The problem at this site is to grip a mostly helical surface where glycines and alanines, which offer little side chain to hold, lie among larger nonpolar residues and charged ones. The target is an acetyltransferase (GNAT) domain-containing protein from Atopomonas hussainii, and the binder is a 63-residue minibinder that approaches it with two helices and a loop. All structures and outcomes here are model predictions, and none has been checked by experiment.

Target sequence: MDLRPLTPANLPAAKALLASAFAADPTHRWLLQAERPGYAQRLNAYLHAYLTYHQSAGLPTLALFSGEDLLAAAWVTPAGYQPEPQAWQALGAEIAERCGGDVLPRLAQLFAFAEQAPHANDYSCLEFIAVSPAAQGQGLGQQLLKVVQQNTPNGLQLMTGNPRAAAFYQRQGFVSWASCKTAEVTQVGFLRG

Starting binder sequence: NRRFTLYRYMFQILKDSLEKAIDKFKESKDEDVLKRIIDLAETLIEMVKVLEDIKKGNFEIIR

Predicted complex (target, then binder):
């Protein structure tokens, strides 16, 4: 297995990995109104927009490969990162256009919660992490998260609305700092120094 | 102050979309454009309510 950053050529595989992982994810289902037709299309558009932004901004990634097969990947925003205003606005405009404008008030709620984190400005943020369904049960999520932690010595923080993911992070030594409800989804903020 | 900078971009995106839809309706008189105007207006109202909650500190945190 090879551990390396994603490249632009990996974008289709990375998008497929996350779309699979987030198909049942409570936060993304709420964010993108999964009760309405077209959730899979809006999820793919949302992920495409963010992954393209993350790559264009030069933000770190880490992935596990078996040959050409992408098995797991993580997306990180380094501590102290300041989005370039025009690129950030363009990302929001693309999301609103392709996913519907009502995604923006929902994102604002998530950002407002994230801003209250004790280390909002001085820890790195784990934006996404996923393991391929075919590769699950082999500790790859734990292995990948361990290397991400080694690469984020200032501390690592994240948020999840998925109770199974929350249990995983607790077992990995993350401590919850708070929770809040966004509709029927409980968002939990986690940190580890 | 910092938290309102990010939300201003989101509000501006919705406002610009509504203005474009209004301009399109002036030209076409298309009923589908009216439905879009209604959807955008409802979304802007929701955004204002979220911004008010953020400003008042009504975003409950449970420990």
């Amino acid at each position: 297995m090879d551990l390396r950053p994603l490249t632009p050529a990996n974008l289709p595989a990375a998008k497929a990995l996350l779309a699979s992982a987030f198909a049942a994810d409570p936060t993304h289902r709420w964010l993108l109104q999964a009760e309405r037709p077209g959730y899979a299309q809006r999820l793919n558009a949302y992920l495409h927009a963010y992954l393209t932004y993350h790559q264009s901004a030069g933000l770190p990634t880490l992935a596990l490969f078996s040959g050409e097969d992408l098995l797991a990947a993580a997306w990180v925003t380094p501590a102290g990162y300041q989005p370039e205003p025009q690129a950030w606005q363009a990302l929001g405009a693309e999301i609103a256009e392709r996913c519907g404008g009502d995604v923006l008030p929902r994102l604002a709620q998530l950002f407002a919660f994230a801003e209250q984190a004790p280390h909002a400005n001085d820890y790195s943020c784990l934006e996404f992490i996923a393991v391929s369904p075919a590769a699950q049960g082999q500790g790859l999520g734990q292995q990948l998260l361990k290397v991400v932690q080694q690469n984020t010595p200032n501390g690592l923080q994240l948020m999840t609305g998925n109770p199974r993911a929350a249990a995983f992070y607790q077992r990995q030594g993350f401590v919850s700092w708070a929770s809040c409800k966004t509709a029927e989804v409980t968002q939990v903020g986690f940190l580890r120094g | 102050n910092r938290r309102f900078t990010l939300y201003r971009y989101m509000f501006q995106i919705l406002k610009d979309s509504l203005e474009k839809a209004i301009d399109k309706f002036k030209e076409s008189k298309d009923e589908d454009v009216l439905k879009r105007i209604i959807d955008l207006a409802e979304t802007l109202i929701e955004m204002v309510k979220v911004l008010e909650d953020i400003k008042k500190g009504n975003f409950e945190i449970i420990r």

Each design is compared with the current lead, which at first is the starting binder. Replacements are always in the binder, and every residue numbered above 63 belongs to the target.

The first replacement is R3K, in helix 1, where the arginine lies against the target's E115. It is predicted to be tolerated, and the current lead stays. Lysine rests on E115 too, probably because it is also long and positively charged.

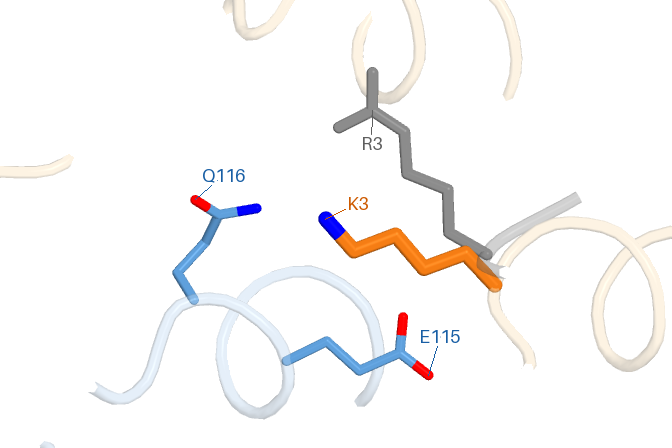
R3K beside the target's E115 and Q116, with the old side chain in gray, the new one in orange and target residues in blue. Each close-up shows one of several predicted models, with close polar atoms joined by dashes; the discussion ignores those that don't recur across predictions.

R3S and M10L come together. R3 touches E115, while M10, also in helix 1, sits among the target's L104, L107, A108 and F111. The model finds this design less likely to bind and cannot place it reliably. Serine gives up reach and charge, and branched leucine may fit where flexible methionine did only with strain; either could be responsible.

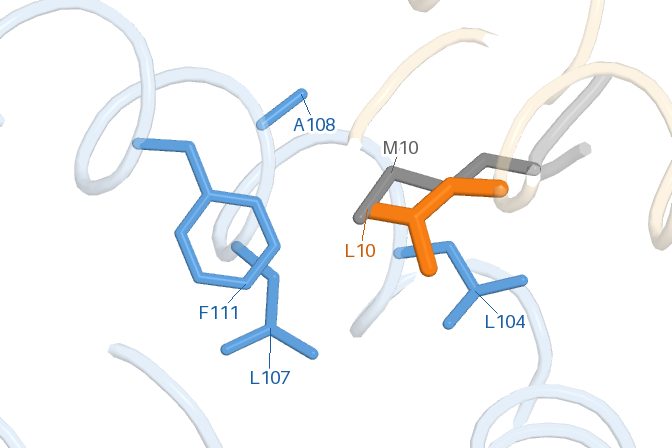
M10L with the target's L104, L107, A108 and F111.

M10R alone changes the methionine in that same nonpolar cluster. Binding is predicted to be much weaker, and no dependable bound structure emerges. The likely cost is burying a charged group among side chains that cannot compensate for its lost water.

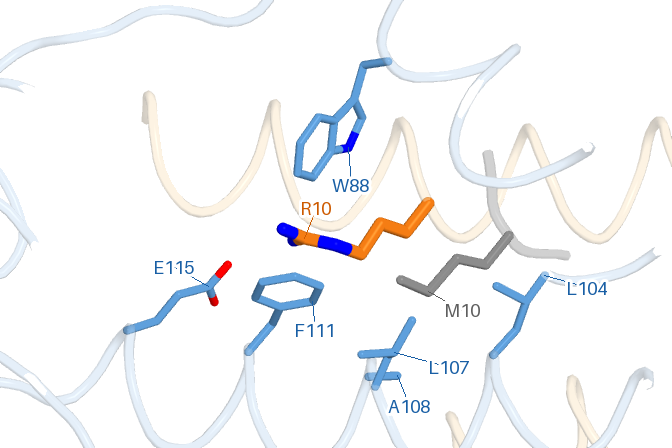
M10R with the target's W88, L104, L107, A108, F111 and E115.

The next design pairs R3V with L14E. R3 meets E115, and L14, further along helix 1, covers the target's G101 and L104. The pair is predicted to be severely damaging, leaving the binder's position uncertain. A carboxylate would suit this nonpolar spot poorly, though valine also removes the charge facing E115.

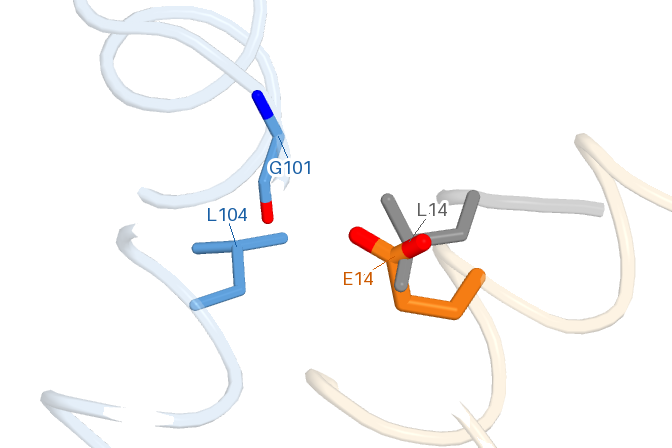
L14E with the target's G101 and L104.

R3K returns alongside Y7W. Besides the R3 contact with E115, this involves a helix 1 tyrosine that lies over the target's A108 and A112 and hydrogen-bonds to the A112 backbone. Predicted binding is essentially unchanged, so neither replacement is kept. W7 retains A108 but loses A112, K3 only grazes E115, and the binder's F59 leaves C180. The tyrosine's hydrogen bond thus appears dispensable in this setting.

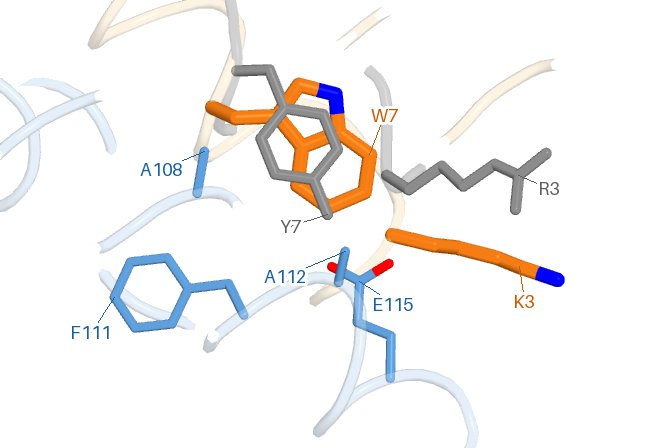
Y7W and R3K with the target's A108, F111, A112 and E115.

L14A, by itself, shortens the side chain covering G101 and L104. By the model, this binder is far less likely to bind, and it has no well-defined placement. Alanine suits a helix and carries no charge, so the loss probably reflects missing nonpolar bulk.

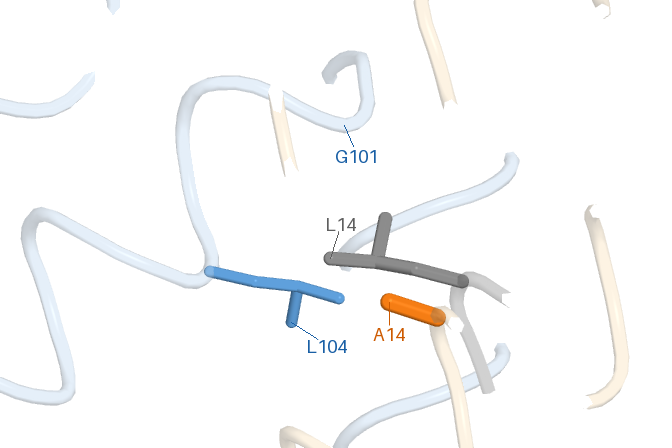
L14A with the target's G101 and L104.

L14Y puts an aromatic ring in place of the same leucine over G101 and L104. This is predicted to destabilize the complex greatly, again with no trustworthy arrangement of the chains. Taken with alanine and glutamate, the result suggests a space that needs a nonpolar side chain of about leucine's size and shape.

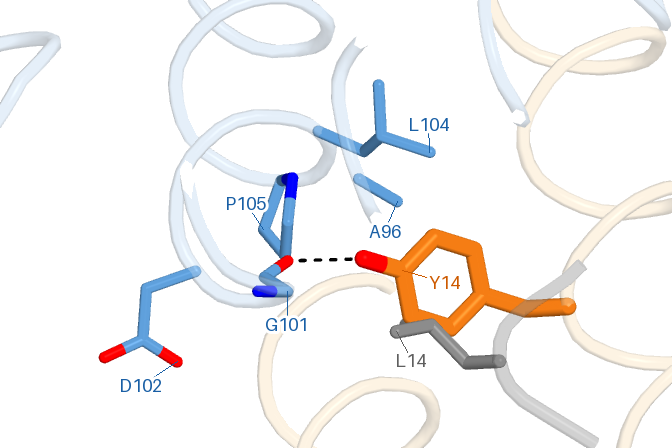
L14Y with the target's A96, G101, D102, L104 and P105.

Q12M in helix 1 is combined with E60D in the loop. Q12 only brushes the target's Q89, as E60 does S179 and C180. The design is predicted to bind more weakly, and its bound position is unresolved. Such marginal contacts do not explain the decline, and the two replacements cannot be separated.

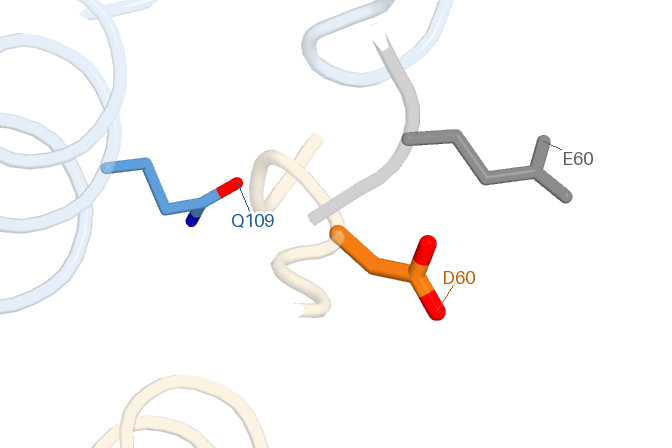
E60D near the target's Q109, with the variant superimposed on the earlier design's bound position.

S17M and E60K are tried together. S17, in helix 1, has no consistent partner on the target, and E60 skims S179 and C180. The combination is predicted to be strongly advantageous and becomes the current lead. M17 reaches the target's A96, while K60 lightly touches S179, C180 and K181. Elsewhere R3 gains a salt bridge to E115, although Y7 loses its packing against A112 and the binder's M47 loses A108. Methionine plausibly extends the nonpolar face of helix 1, but the charge reversal at position 60 may also contribute.

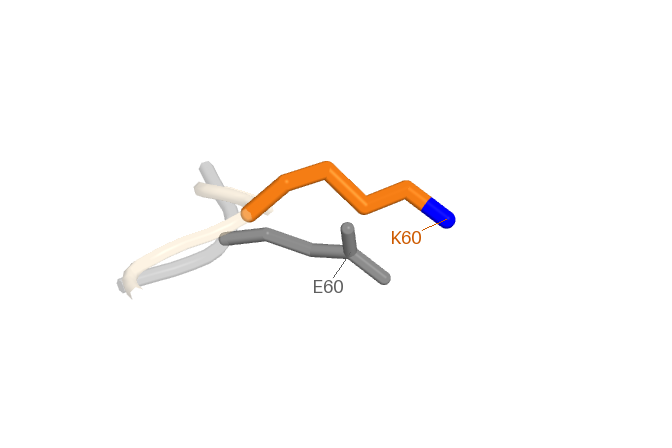
E60K, with no target residue close enough to be drawn.

On this background come I13P and I62L. I13, in helix 1, rests on the target's G92, A93 and L104, and I62, in the loop, makes a backbone-to-backbone hydrogen bond with S179. The model predicts much weaker binding. L62 keeps that bond, and P13 keeps the old contacts and adds Q89, but the surroundings shift. The binder's L6 gains P83 and a backbone hydrogen bond with W88, Y7 regains A112 but loses a hydrogen bond to E115, M10 leaves A108, and the binder's T43 leaves D102. Proline lacks the amide hydrogen that a helix needs, so distortion of helix 1 is a reasonable, unproven explanation.

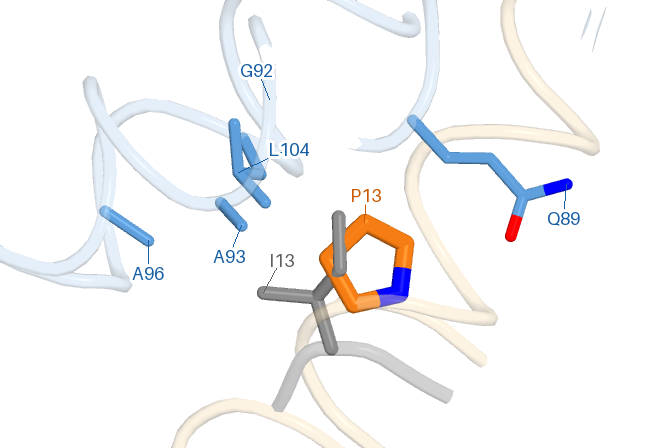
I13P with the target's Q89, G92, A93, A96 and L104.

R2M and Y9N both alter helix 1. In the current lead, R2 makes glancing contact with the target's Q82 and P83, and Y9 lies on Q89. The model sees little difference in binding, and the pair is not carried forward. M2 just reaches Q82 and N9 just reaches Q89, while I13 picks up Q89 and the binder's I54 picks up A108. Neither original side chain seems essential.

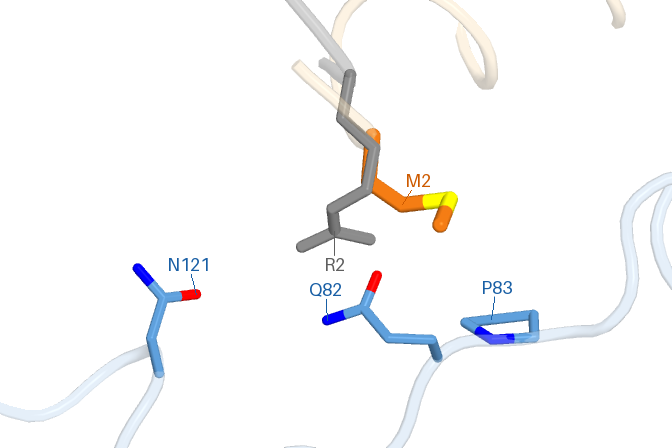
R2M with the target's Q82, P83 and N121.

I13L is paired with E46Q. I13 sits on G92, A93 and L104, and E46, in helix 2, leans on the target's P105. This design is far less likely to bind, by the model, and no convincing complex forms. Both changes look conservative, but leucine moves a branch point and glutamine removes a charge. As with proline, losing isoleucine's fit may matter, though neither design isolates position 13.

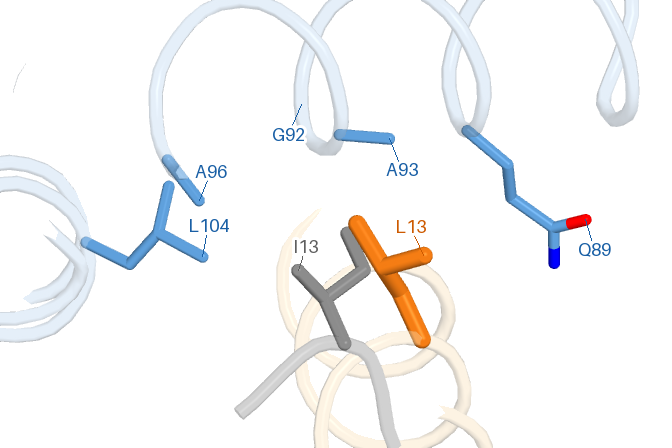
I13L with the target's Q89, G92, A93, A96 and L104.

F59Q changes a loop phenylalanine that lies against the target's A112 in the current lead. The prediction is a large loss of binding, with the binder's placement left in doubt. A polar amide probably cannot stand in for the ring, which may both cover the target and hold the loop in shape.

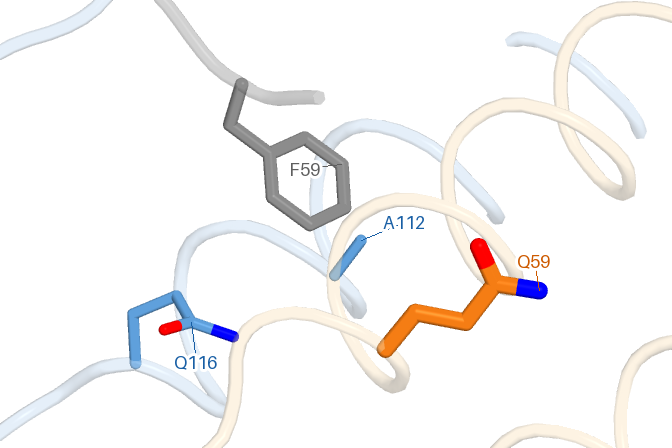
F59Q near the target's A112 and Q116, with the variant superimposed on the earlier design's bound position.

T43S removes a methyl group from a helix 2 residue that contacts the target's G101, D102 and P105. The design is predicted to bind more tightly and becomes the current lead. S43 stays on G101 and hydrogen-bonds to the D102 backbone, while Y7 regains A112, I13 gains Q89 and M47 regains A108. The smaller side chain may free the hydroxyl to orient well and let both helices settle against the target.

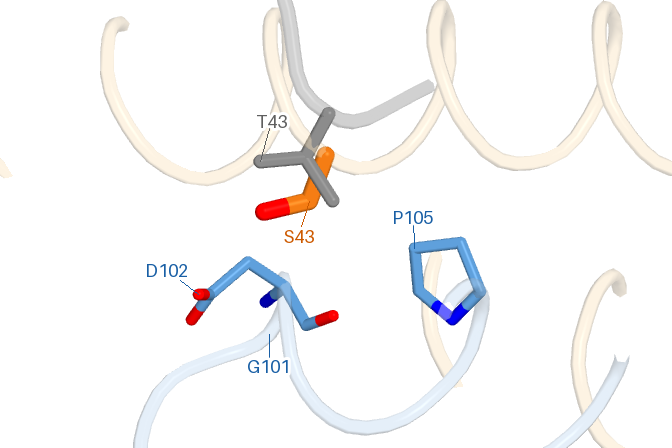
T43S with the target's G101, D102 and P105.

Y9M and I62N follow. Y9 now rests on the target's P85, and I62 has its backbone hydrogen bond to S179. Together they are predicted to stabilize the complex, and this design takes over as the current lead. M9 spans P85, W88 and Q89, and N62 preserves the backbone bond. The binder's V50 gains A108, while M10 loses L107. Flexible methionine may follow this surface better than a rigid ring, but the benefit cannot be assigned to it alone.

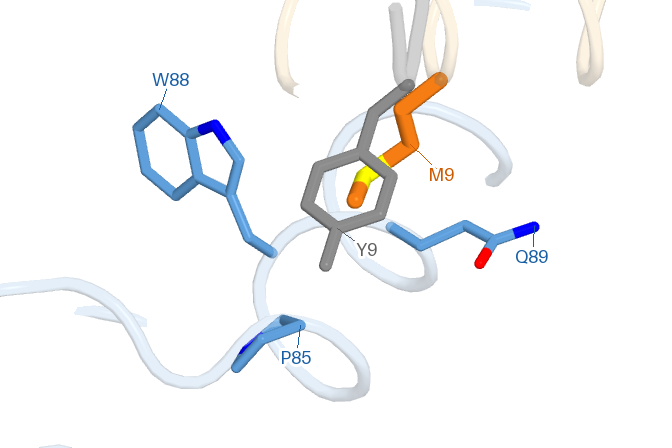
Y9M with the target's P85, W88 and Q89.

I45E and I54V both lie in helix 2. I45 has no lasting contact with the target, whereas I54 touches A112. The pair is predicted to be tolerated, with no clear gain, so the current lead stands. E45 also stays clear of the target, and the shorter V54 only grazes A112, suggesting some slack at this position.

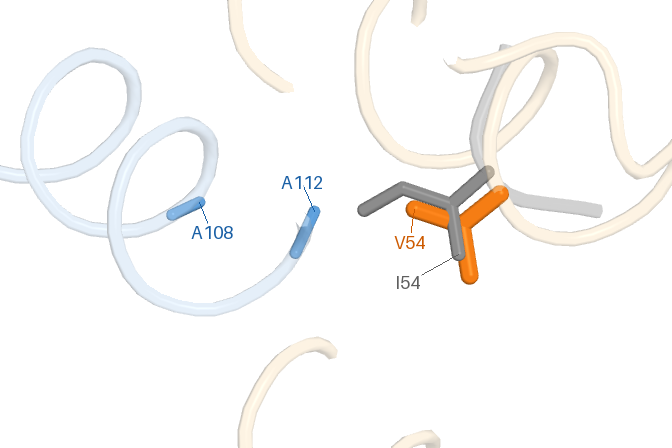
I54V with the target's A108 and A112.

The best design overall carries Y9M, S17M, T43S, E60K and I62N. It is predicted to bind much more tightly than the starting binder, and the model is confident of its interface.

Final binder sequence: NRRFTLYRMMFQILKDMLEKAIDKFKESKDEDVLKRIIDLAESLIEMVKVLEDIKKGNFKINR

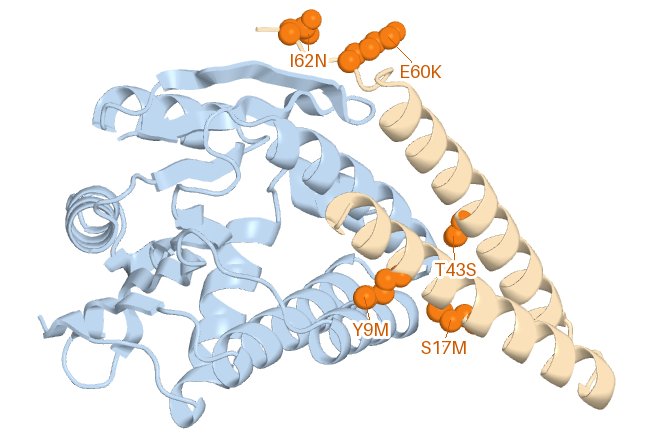
The whole final complex, with the target in pale blue, the binder in pale orange and the side chains that differ from the start as orange spheres.

The predictions favor a binder whose first helix presents a closely fitted nonpolar face. M10 lies on the target's L104, A108 and F111, L14 on G101 and L104, and I13 on G92, A93 and their neighbors. L6 covers W88 and F111, and methionines at positions 9 and 17, each introduced with another replacement, extend this face toward P85 and A96.

On helix 2, the predictions favor a small hydroxyl at position 43 for the target's D102 backbone, with M47 and V50 covering the stretch from P105 to Q109. In the loop they favor an aromatic ring at position 59, against Q109, A112 and F113, while position 62 bonds to S179 through its backbone and accepts varied side chains. The binder's R3 and R36 form salt bridges with E115 and E97, and lysine can serve at position 3.

Binder positions 2, 7, 45 and 54 appear more forgiving. The predictions disfavor a charge at position 10, a much smaller, larger or charged residue at 14 and a polar amide at 59, and, less certainly, proline or leucine at 13.